A mostly greasy surface poses a problem of specificity: nonpolar side chains can stick to it in many arrangements, yet a binder has to settle into one. This site, on a phosphodiesterase from Actinomycetes, is rich in leucines, prolines and aromatic rings, spread mainly over helices and loops.

Target sequence: MLAGLAGVAGTALGGFFSVLRRIRHPRPIHPHGLVLTGQATWIRDAAPSGIGWIDDARGTPVEVTARLSRGVGLPDRLPDVLGLALRLHDDDGGHADVLLASTGIGFPFRFVLVPRRSATGATFGSLLPYRSARGPVLICARSVPPRVLPADLGRLRRSLKEQPWQVRLYHAAPIDKWHPFADVVLRPAAEMDSAELRFDPVGHPLPGSTTYLWARRLRDPSYRAAQRGTSGVGRGRSPGIAGAIL

The starting design is a 73-residue minibinder: SPLEFVKKFLKSTKEKVKETAKKNKAAAALIAANGLSFAIGYVHIHVKDEEEKKEAEKIFEKTLEEFEKILAQ

Folding the sequences together gives this model.
Amino acid sequence: MLAGLAGVAGTALGGFFSVLRRIRHPRPIHPHGLVLTGQATWIRDAAPSGIGWIDDARGTPVEVTARLSRGVGLPDRLPDVLGLALRLHDDDGGHADVLLASTGIGFPFRFVLVPRRSATGATFGSLLPYRSARGPVLICARSVPPRVLPADLGRLRRSLKEQPWQVRLYHAAPIDKWHPFADVVLRPAAEMDSAELRFDPVGHPLPGSTTYLWARRLRDPSYRAAQRGTSGVGRGRSPGIAGAIL
Amino acid sequence: SPLEFVKKFLKSTKEKVKETAKKNKAAAALIAANGLSFAIGYVHIHVKDEEEKKEAEKIFEKTLEEFEKILAQ
Repeated sequence: MLAGLAGVAGTALGGFFSVLRRIRHPRPIHPHGLVLTGQATWIRDAAPSGIGWIDDARGTPVEVTARLSRGVGLPDRLPDVLGLALRLHDDDGGHADVLLASTGIGFPFRFVLVPRRSATGATFGSLLPYRSARGPVLICARSVPPRVLPADLGRLRRSLKEQPWQVRLYHAAPIDKWHPFADVVLRPAAEMDSAELRFDPVGHPLPGSTTYLWARRLRDPSYRAAQRGTSGVGRGRSPGIAGAIL
Repeated sequence: SPLEFVKKFLKSTKEKVKETAKKNKAAAALIAANGLSFAIGYVHIHVKDEEEKKEAEKIFEKTLEEFEKILAQ
């Protein structure tokens, strides 16, 4: 039951990840994730969440860049916390970033990270809620329809080239059921290495939402800047889980 | 009270994190993250009073700092 929070939901848990980096073995330059691209289509007449970005259905598909990753980079034969980062692009060149991790489905397990060997049957949840005018709102993503997804990233990439990954996005209040709001189709990007691709859900939040103060402190890499001191980048590594941002 | 439950729960979680970290820091980190996330969810469901929510937020920040210290050892 080892959990890696690197690369996904763990960006909000800065202190945990700095320790995890210290106990992880030195890693080769090989990627620990799969970059995907595709499109999101909003579902008509979806139940309202109270967040404009979710509730204001787009008339045309929205471009999506995504990354599916293993949290710590454990071998694919072992369970690991999985991550699904989504970037939804606006027509004006802006974007919104959402970090999701493998969690349980309903209350209370939607607030619990669940290690998984592969994305098969996984629920990718936001773990922490967003603030809306109606109260806290969680987001999750699941394969719809269900499908078998190989644990090995190379096999997964080939599988998704043959059949793109269909993922449905849902919202829920803490004890409510999941309400669908968008369908996303994802396929492997031409380039497999995502080292330069960084998701920033604090700097690029969901439009029409706010972040709870404590969630912002857990997610915001900049809150750690004063802790780095003047020694700079060499030693002061971003405590906002620089490895988790991969 | 809901807030008292949260205090007791996180105190218990801290002790489990300490014990587990002696043997497996990655497992301890998972326990800490899950404990804190569960407590946050619990507060959002059961705590209605704004002053109690602010108190809970302080508890969460302090608990995160404590977990960071334990896991950094």

All structures here are predicted, and every verdict on binding is computed from them rather than measured. Each candidate makes one or two swaps in the reference, meaning the best binder design so far.

## Candidate 1: Glu61Arg

Glu61 lies on binder helix 3, its contacts unknown because the starting design cannot be placed reliably on the target. The likely effect of Glu61Arg is that predicted binding gets neither stronger nor weaker. Arg61 lands near target Arg217, a like charge, but there may be little interface to disrupt. The reference stays.

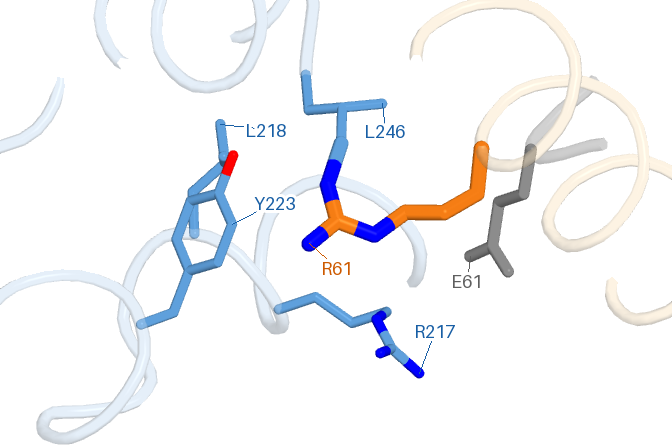
Glu61Arg, with the old side chain in gray, the new one in orange, and target Arg217, Leu218, Tyr223 and Leu246 in blue. Dashes in these pictures mark polar contacts in a single prediction; the text goes by what most predictions agree on, which may be fewer bonds.

## Candidate 2: Ala27Tyr

Ala27, on binder helix 2, likewise has no assignable partners. Placed in the reference, Ala27Tyr leaves modelled binding about where it was. The binder still has no dependable orientation, so contacts offer no explanation, and alanine remains.

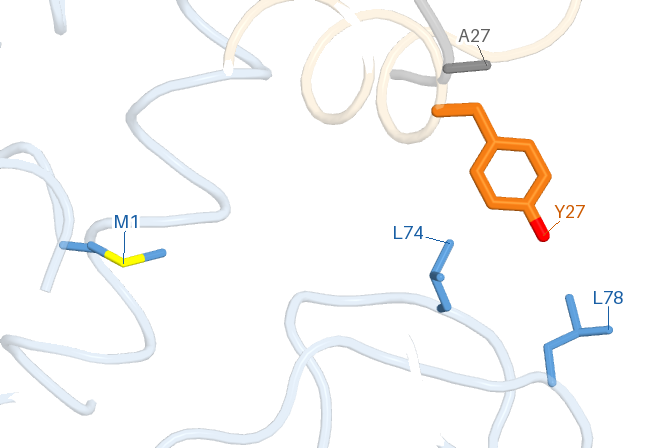
Ala27Tyr with target Met1, Leu74 and Leu78.

## Candidate 3: Ala33Ile

Binder Ala33 offers only a methyl group from helix 2, and its contacts are also undefined. With Ala33Ile introduced, the predicted affinity for the target rises. The binder now has a defined position, with Ile33 against target Leu13, Phe16 and Leu113. The larger hydrocarbon probably anchors it by bridging a target helix and loop. This becomes the reference.

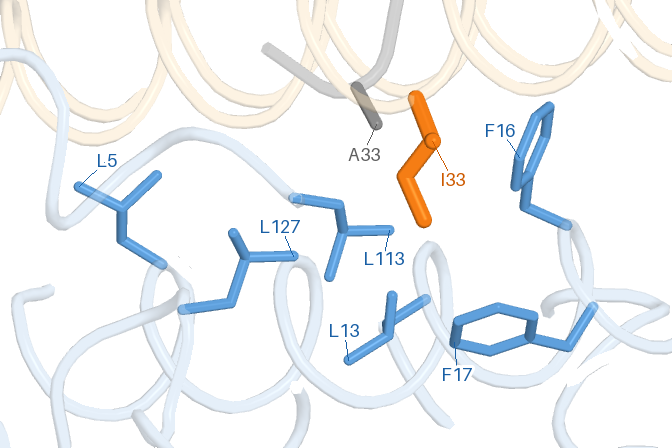
Ala33Ile with target residues including Leu13, Phe16 and Leu113.

## Candidate 4: Asn34Ile

On binder helix 2, Asn34 rests against target Val112 and Leu113 and hydrogen-bonds to the Leu113 backbone. Relative to the reference, Asn34Ile greatly weakens the computed association, and no reliable placement survives. Isoleucine's side chain cannot hydrogen-bond, so the swap probably removes a link that orients the helix. Asn34 stays.

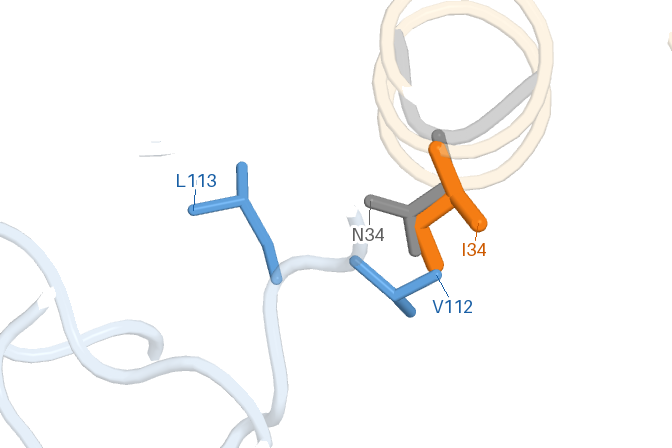
The Asn34Ile variant laid onto the earlier design's pose, with target Val112 and Leu113.

## Candidate 5: Gly41Asn

Gly41, further along binder helix 2, only grazes target Phe111. By the model's reckoning, the Gly41Asn variant is a stronger binder than the reference. Asn41 lies against Phe111 and hydrogen-bonds to the backbone of target Leu127. As the binder shifts, its Phe38 meets Phe111 and its Ile45 leaves target Phe107. The amide plausibly fills a gap while satisfying a polar group in the loop. Asn41 is carried forward.

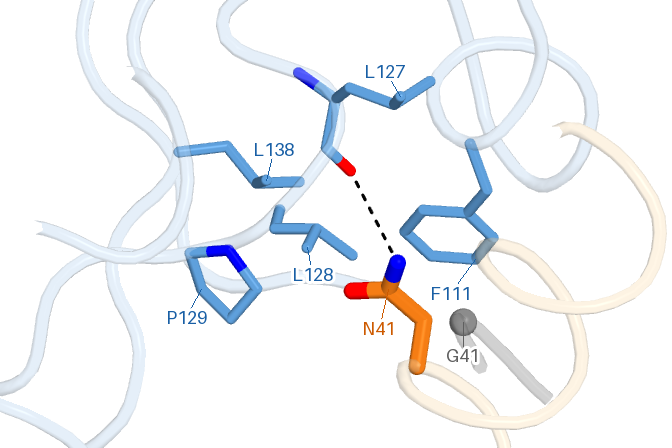
Gly41Asn with target residues including Phe111, Leu127 and Leu128.

## Candidate 6: Ser37Val and Glu68Ile

Ser37, on binder helix 2, hydrogen-bonds to the backbone of target Phe111 and touches Leu127, while Glu68, on binder helix 3, has no steady partner. The outcome of Ser37Val with Glu68Ile is a large loss of predicted binding.

In a shifted arrangement, Val37 contacts target Phe111 and Leu127, Ile68 reaches target Phe16 and Val19, and binder Phe38 leaves Phe111. Losing serine's hydrogen bond may outweigh the added nonpolar contact, though the pair does not show which swap is responsible. Neither is kept.

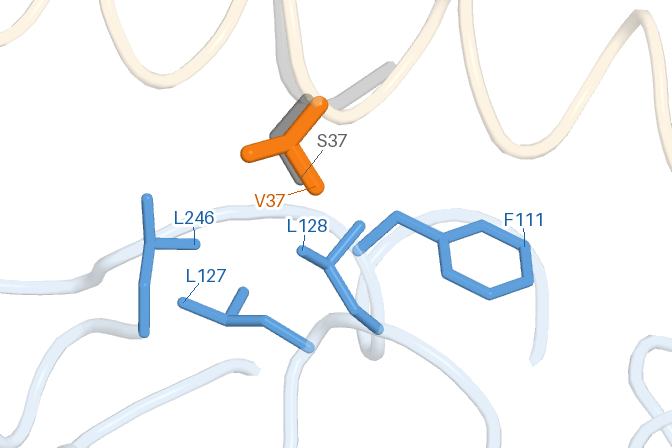
Ser37Val with target Phe111, Leu127, Leu128 and Leu246.

## Candidate 7: Leu64Phe

Leu64, on binder helix 3, makes no consistent target contact. Leu64Phe is expected to make binding neither stronger nor weaker. The binder moves and the ring meets target Thr11 and Ala12, small residues that may offer it little surface to bury. The reference is unchanged.

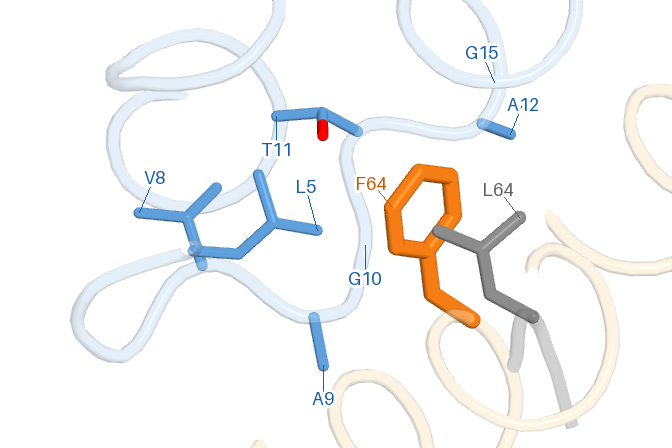
Leu64Phe with target residues including Val8, Thr11 and Ala12.

## Candidate 8: Lys53Leu

Lys53, on binder helix 3, just brushes target Trp214. In the reference, Lys53Leu leaves predicted binding essentially where it was. Leu53 finds no lasting partner, although repositioning brings binder Leu71 onto target Phe16. Position 53 seems peripheral, and lysine stays.

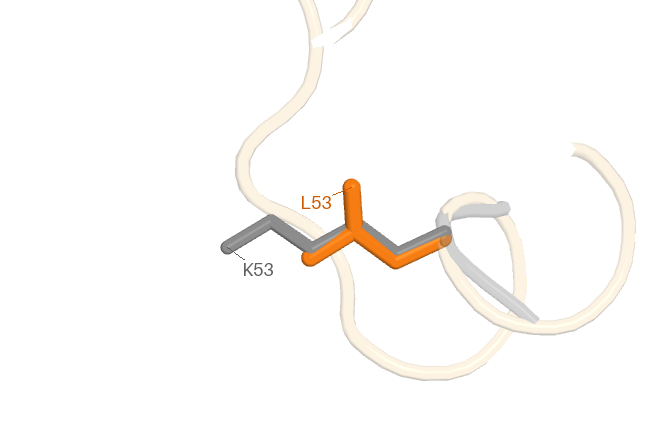
Lys53Leu, with the old binder laid onto the new pose and no target residue close enough to be drawn.

## Candidate 9: Asn41Leu

From helix 2, binder Asn41 touches target Phe111 and bonds to the Leu127 backbone. With Asn41Leu introduced, computed affinity falls sharply, and the binder's position becomes uncertain. Glycine also lacked that hydrogen bond yet allowed a defined complex, so leucine probably adds a penalty by pressing nonpolar bulk against polar backbone. Asn41 is retained.

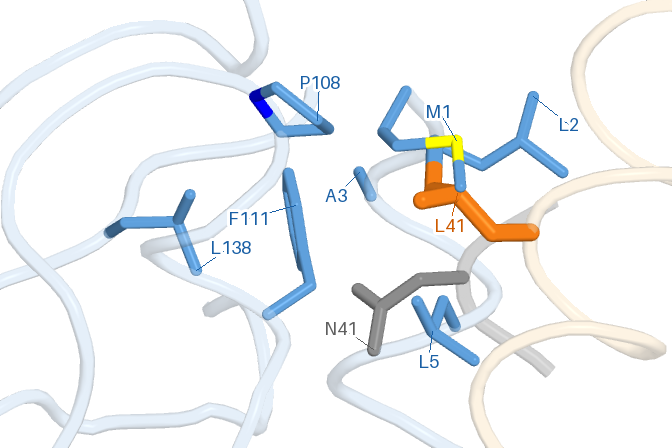
Asn41Leu with target residues including Pro108, Phe111 and Leu138.

## Candidate 10: Ile40Val

Ile40, on binder helix 2, leans on target Leu128. Relative to the reference, Ile40Val does not appreciably alter the modelled association. Valine keeps Leu128 and, after a shift, also reaches target Trp214, while binder Phe38 loses target Phe111. These changes may offset one another. Ile40 stays.

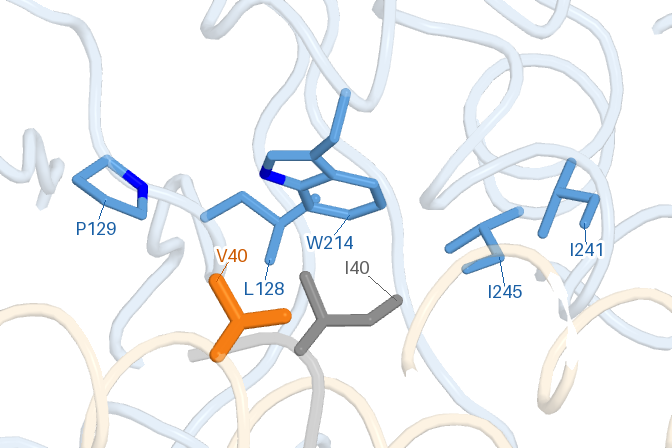
Ile40Val with target residues including Leu128, Pro129 and Trp214.

## Candidate 11: Ala29Leu and Glu57Trp

Ala29, on binder helix 2, skims target Phe16, Val19 and Ile23, and Glu57, on binder helix 3, lies against target Trp214. By the model's reckoning, the variant with Ala29Leu and Glu57Trp binds more strongly than the reference.

Leu29 meets target Leu13, and Trp57 spreads over target Leu213, Trp214 and Leu218. The binder shifts, drawing its Ile33 off Phe16. Either larger side chain could help by burying nonpolar surface, so neither earns sole credit. Both enter the reference.

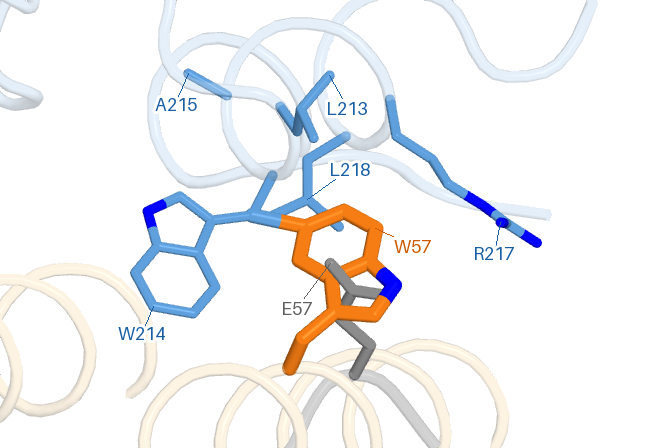
Glu57Trp with target residues including Leu213, Trp214 and Leu218.

## Candidate 12: Ser37Tyr

Ser37, on binder helix 2, still bonds to the backbone of target Phe111 and touches Leu127. The outcome of Ser37Tyr is a severe loss of predicted binding, with no trustworthy placement. Tyrosine has a hydroxyl too, but at the far end of a bulky ring. Together with the valine-containing candidate, this suggests that the spot needs a small hydrogen-bonding side chain. Serine remains.

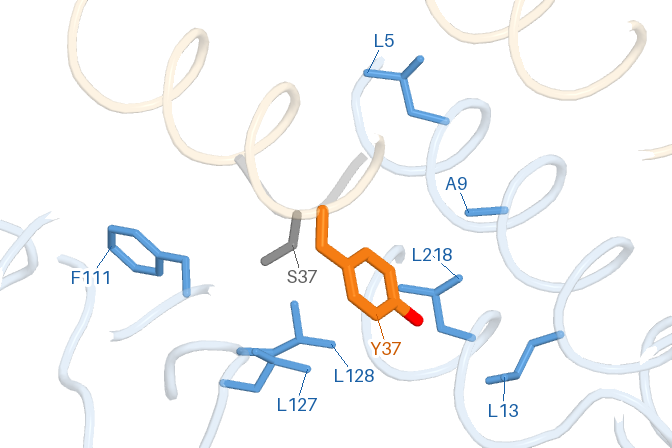
Ser37Tyr with target residues including Phe111, Leu127 and Leu128.

## Candidate 13: Phe38Leu

Phe38, on binder helix 2, contacts target Phe111. The likely effect of Phe38Leu is that modelled binding gets stronger. Leu38 touches both Phe111 and target Val112, and a shift brings binder Leu29 onto target Val19 and binder Ile33 back onto target Phe16. The smaller, more flexible side chain may let the whole helix seat better. This candidate becomes the reference.

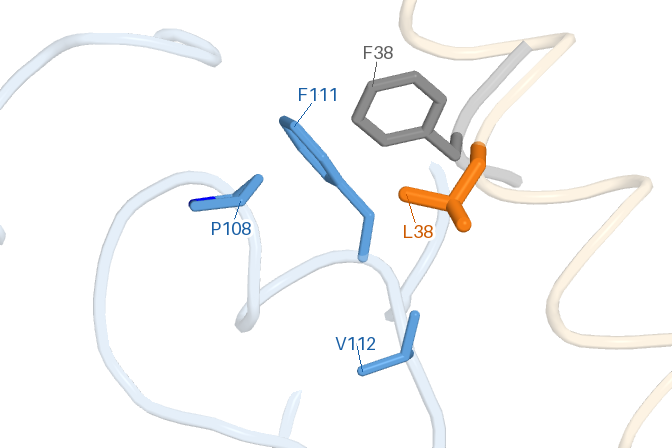
Phe38Leu with target Pro108, Phe111 and Val112.

## Candidate 14: Glu50Tyr and Glu61Asp

On binder helix 3, Glu50 has no regular partner, while Glu61 forms a salt bridge with target Arg217. Placed together in the reference, Glu50Tyr and Glu61Asp leave computed binding about where it was.

Tyr50 remains unengaged and Asp61 preserves the salt bridge, which probably explains the tie. With a shift, binder Trp57 and Phe60 gain target Leu213 and Trp214 respectively, and binder Leu29 loses target Val19. Neither swap is adopted.

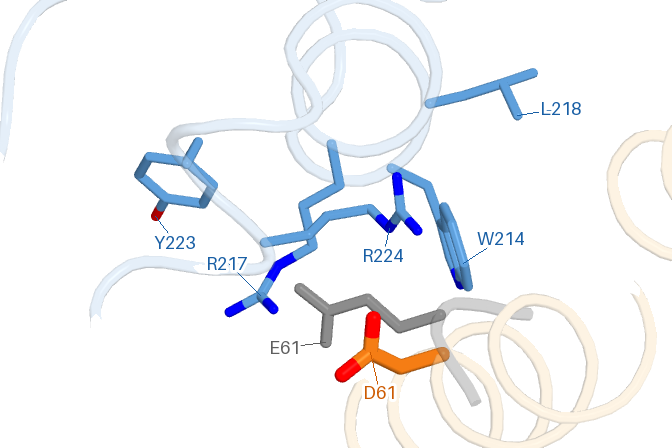
Glu61Asp with target residues including Trp214, Arg217 and Arg224.

## Candidate 15: Trp57Glu

Trp57, on binder helix 3, rests on target Trp214. With Trp57Glu restoring the original residue, predicted affinity holds roughly steady.

Glu57 only brushes target Met1, Leu2, Gly4 and Leu5. The binder moves so that its Lys53, Phe60 and Leu64 meet target Leu2, Leu5 and Ile245 respectively, while its Ile40 and His44 leave target Trp214 and Tyr212. Tryptophan appears dispensable, hinting that Leu29 drove their joint gain, although the new contacts could be compensating. The reference keeps Trp57.

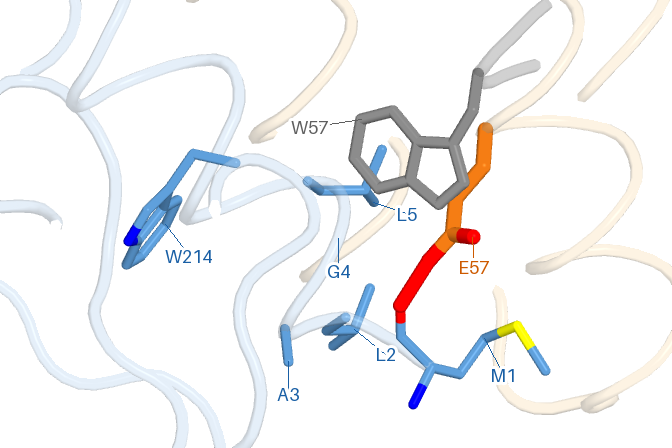
Trp57Glu with target residues including Met1, Leu2, Leu5 and Trp214.

## What the predictions favor

The best design overall is candidate 13, which carries Ala29Leu, Ala33Ile, Phe38Leu, Gly41Asn and Glu57Trp. Its interface is modelled with confidence, and it is predicted to bind far better than the start.

Final sequence: SPLEFVKKFLKSTKEKVKETAKKNKAAALLIAINGLSLAINYVHIHVKDEEEKKEAWKIFEKTLEEFEKILAQ

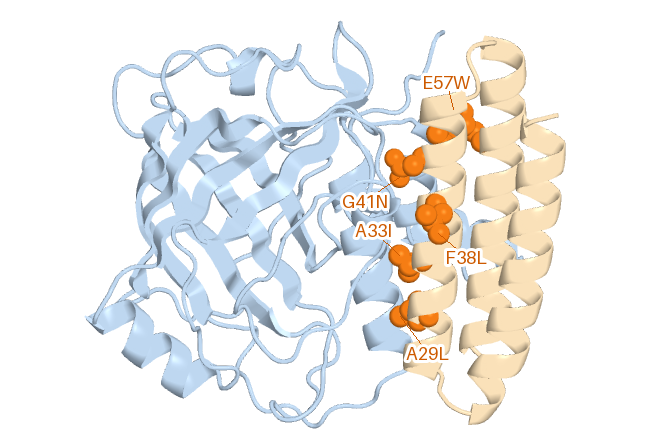
The final complex, with the target in pale blue, the binder in pale orange and the side chains that differ from the start as orange spheres.

Binder helix 2 carries most of the interface, and the predictions favor medium-sized aliphatic side chains along its nonpolar contacts. Its Leu29 covers target Phe16, Val19 and Leu20, its Ile33 spans target Phe16 and Leu113, and its Leu38 suits target Phe111 and Val112 better than phenylalanine does. Position 40 accepts isoleucine or valine.

Helix 3 is more forgiving. Binder Trp57 meets target Trp214 and binder Glu61 pairs with target Arg217, but no candidate confined to this helix appreciably changes predicted binding.

Above all, the predictions favor compact polar side chains facing the target's loops: binder Asn34, Ser37 and Asn41 hydrogen-bond to the backbone of target Leu113, Phe111 and Leu127 respectively. Nonpolar or bulky replacements are the ones to avoid here, since every candidate containing one at these three positions is predicted to bind far more weakly.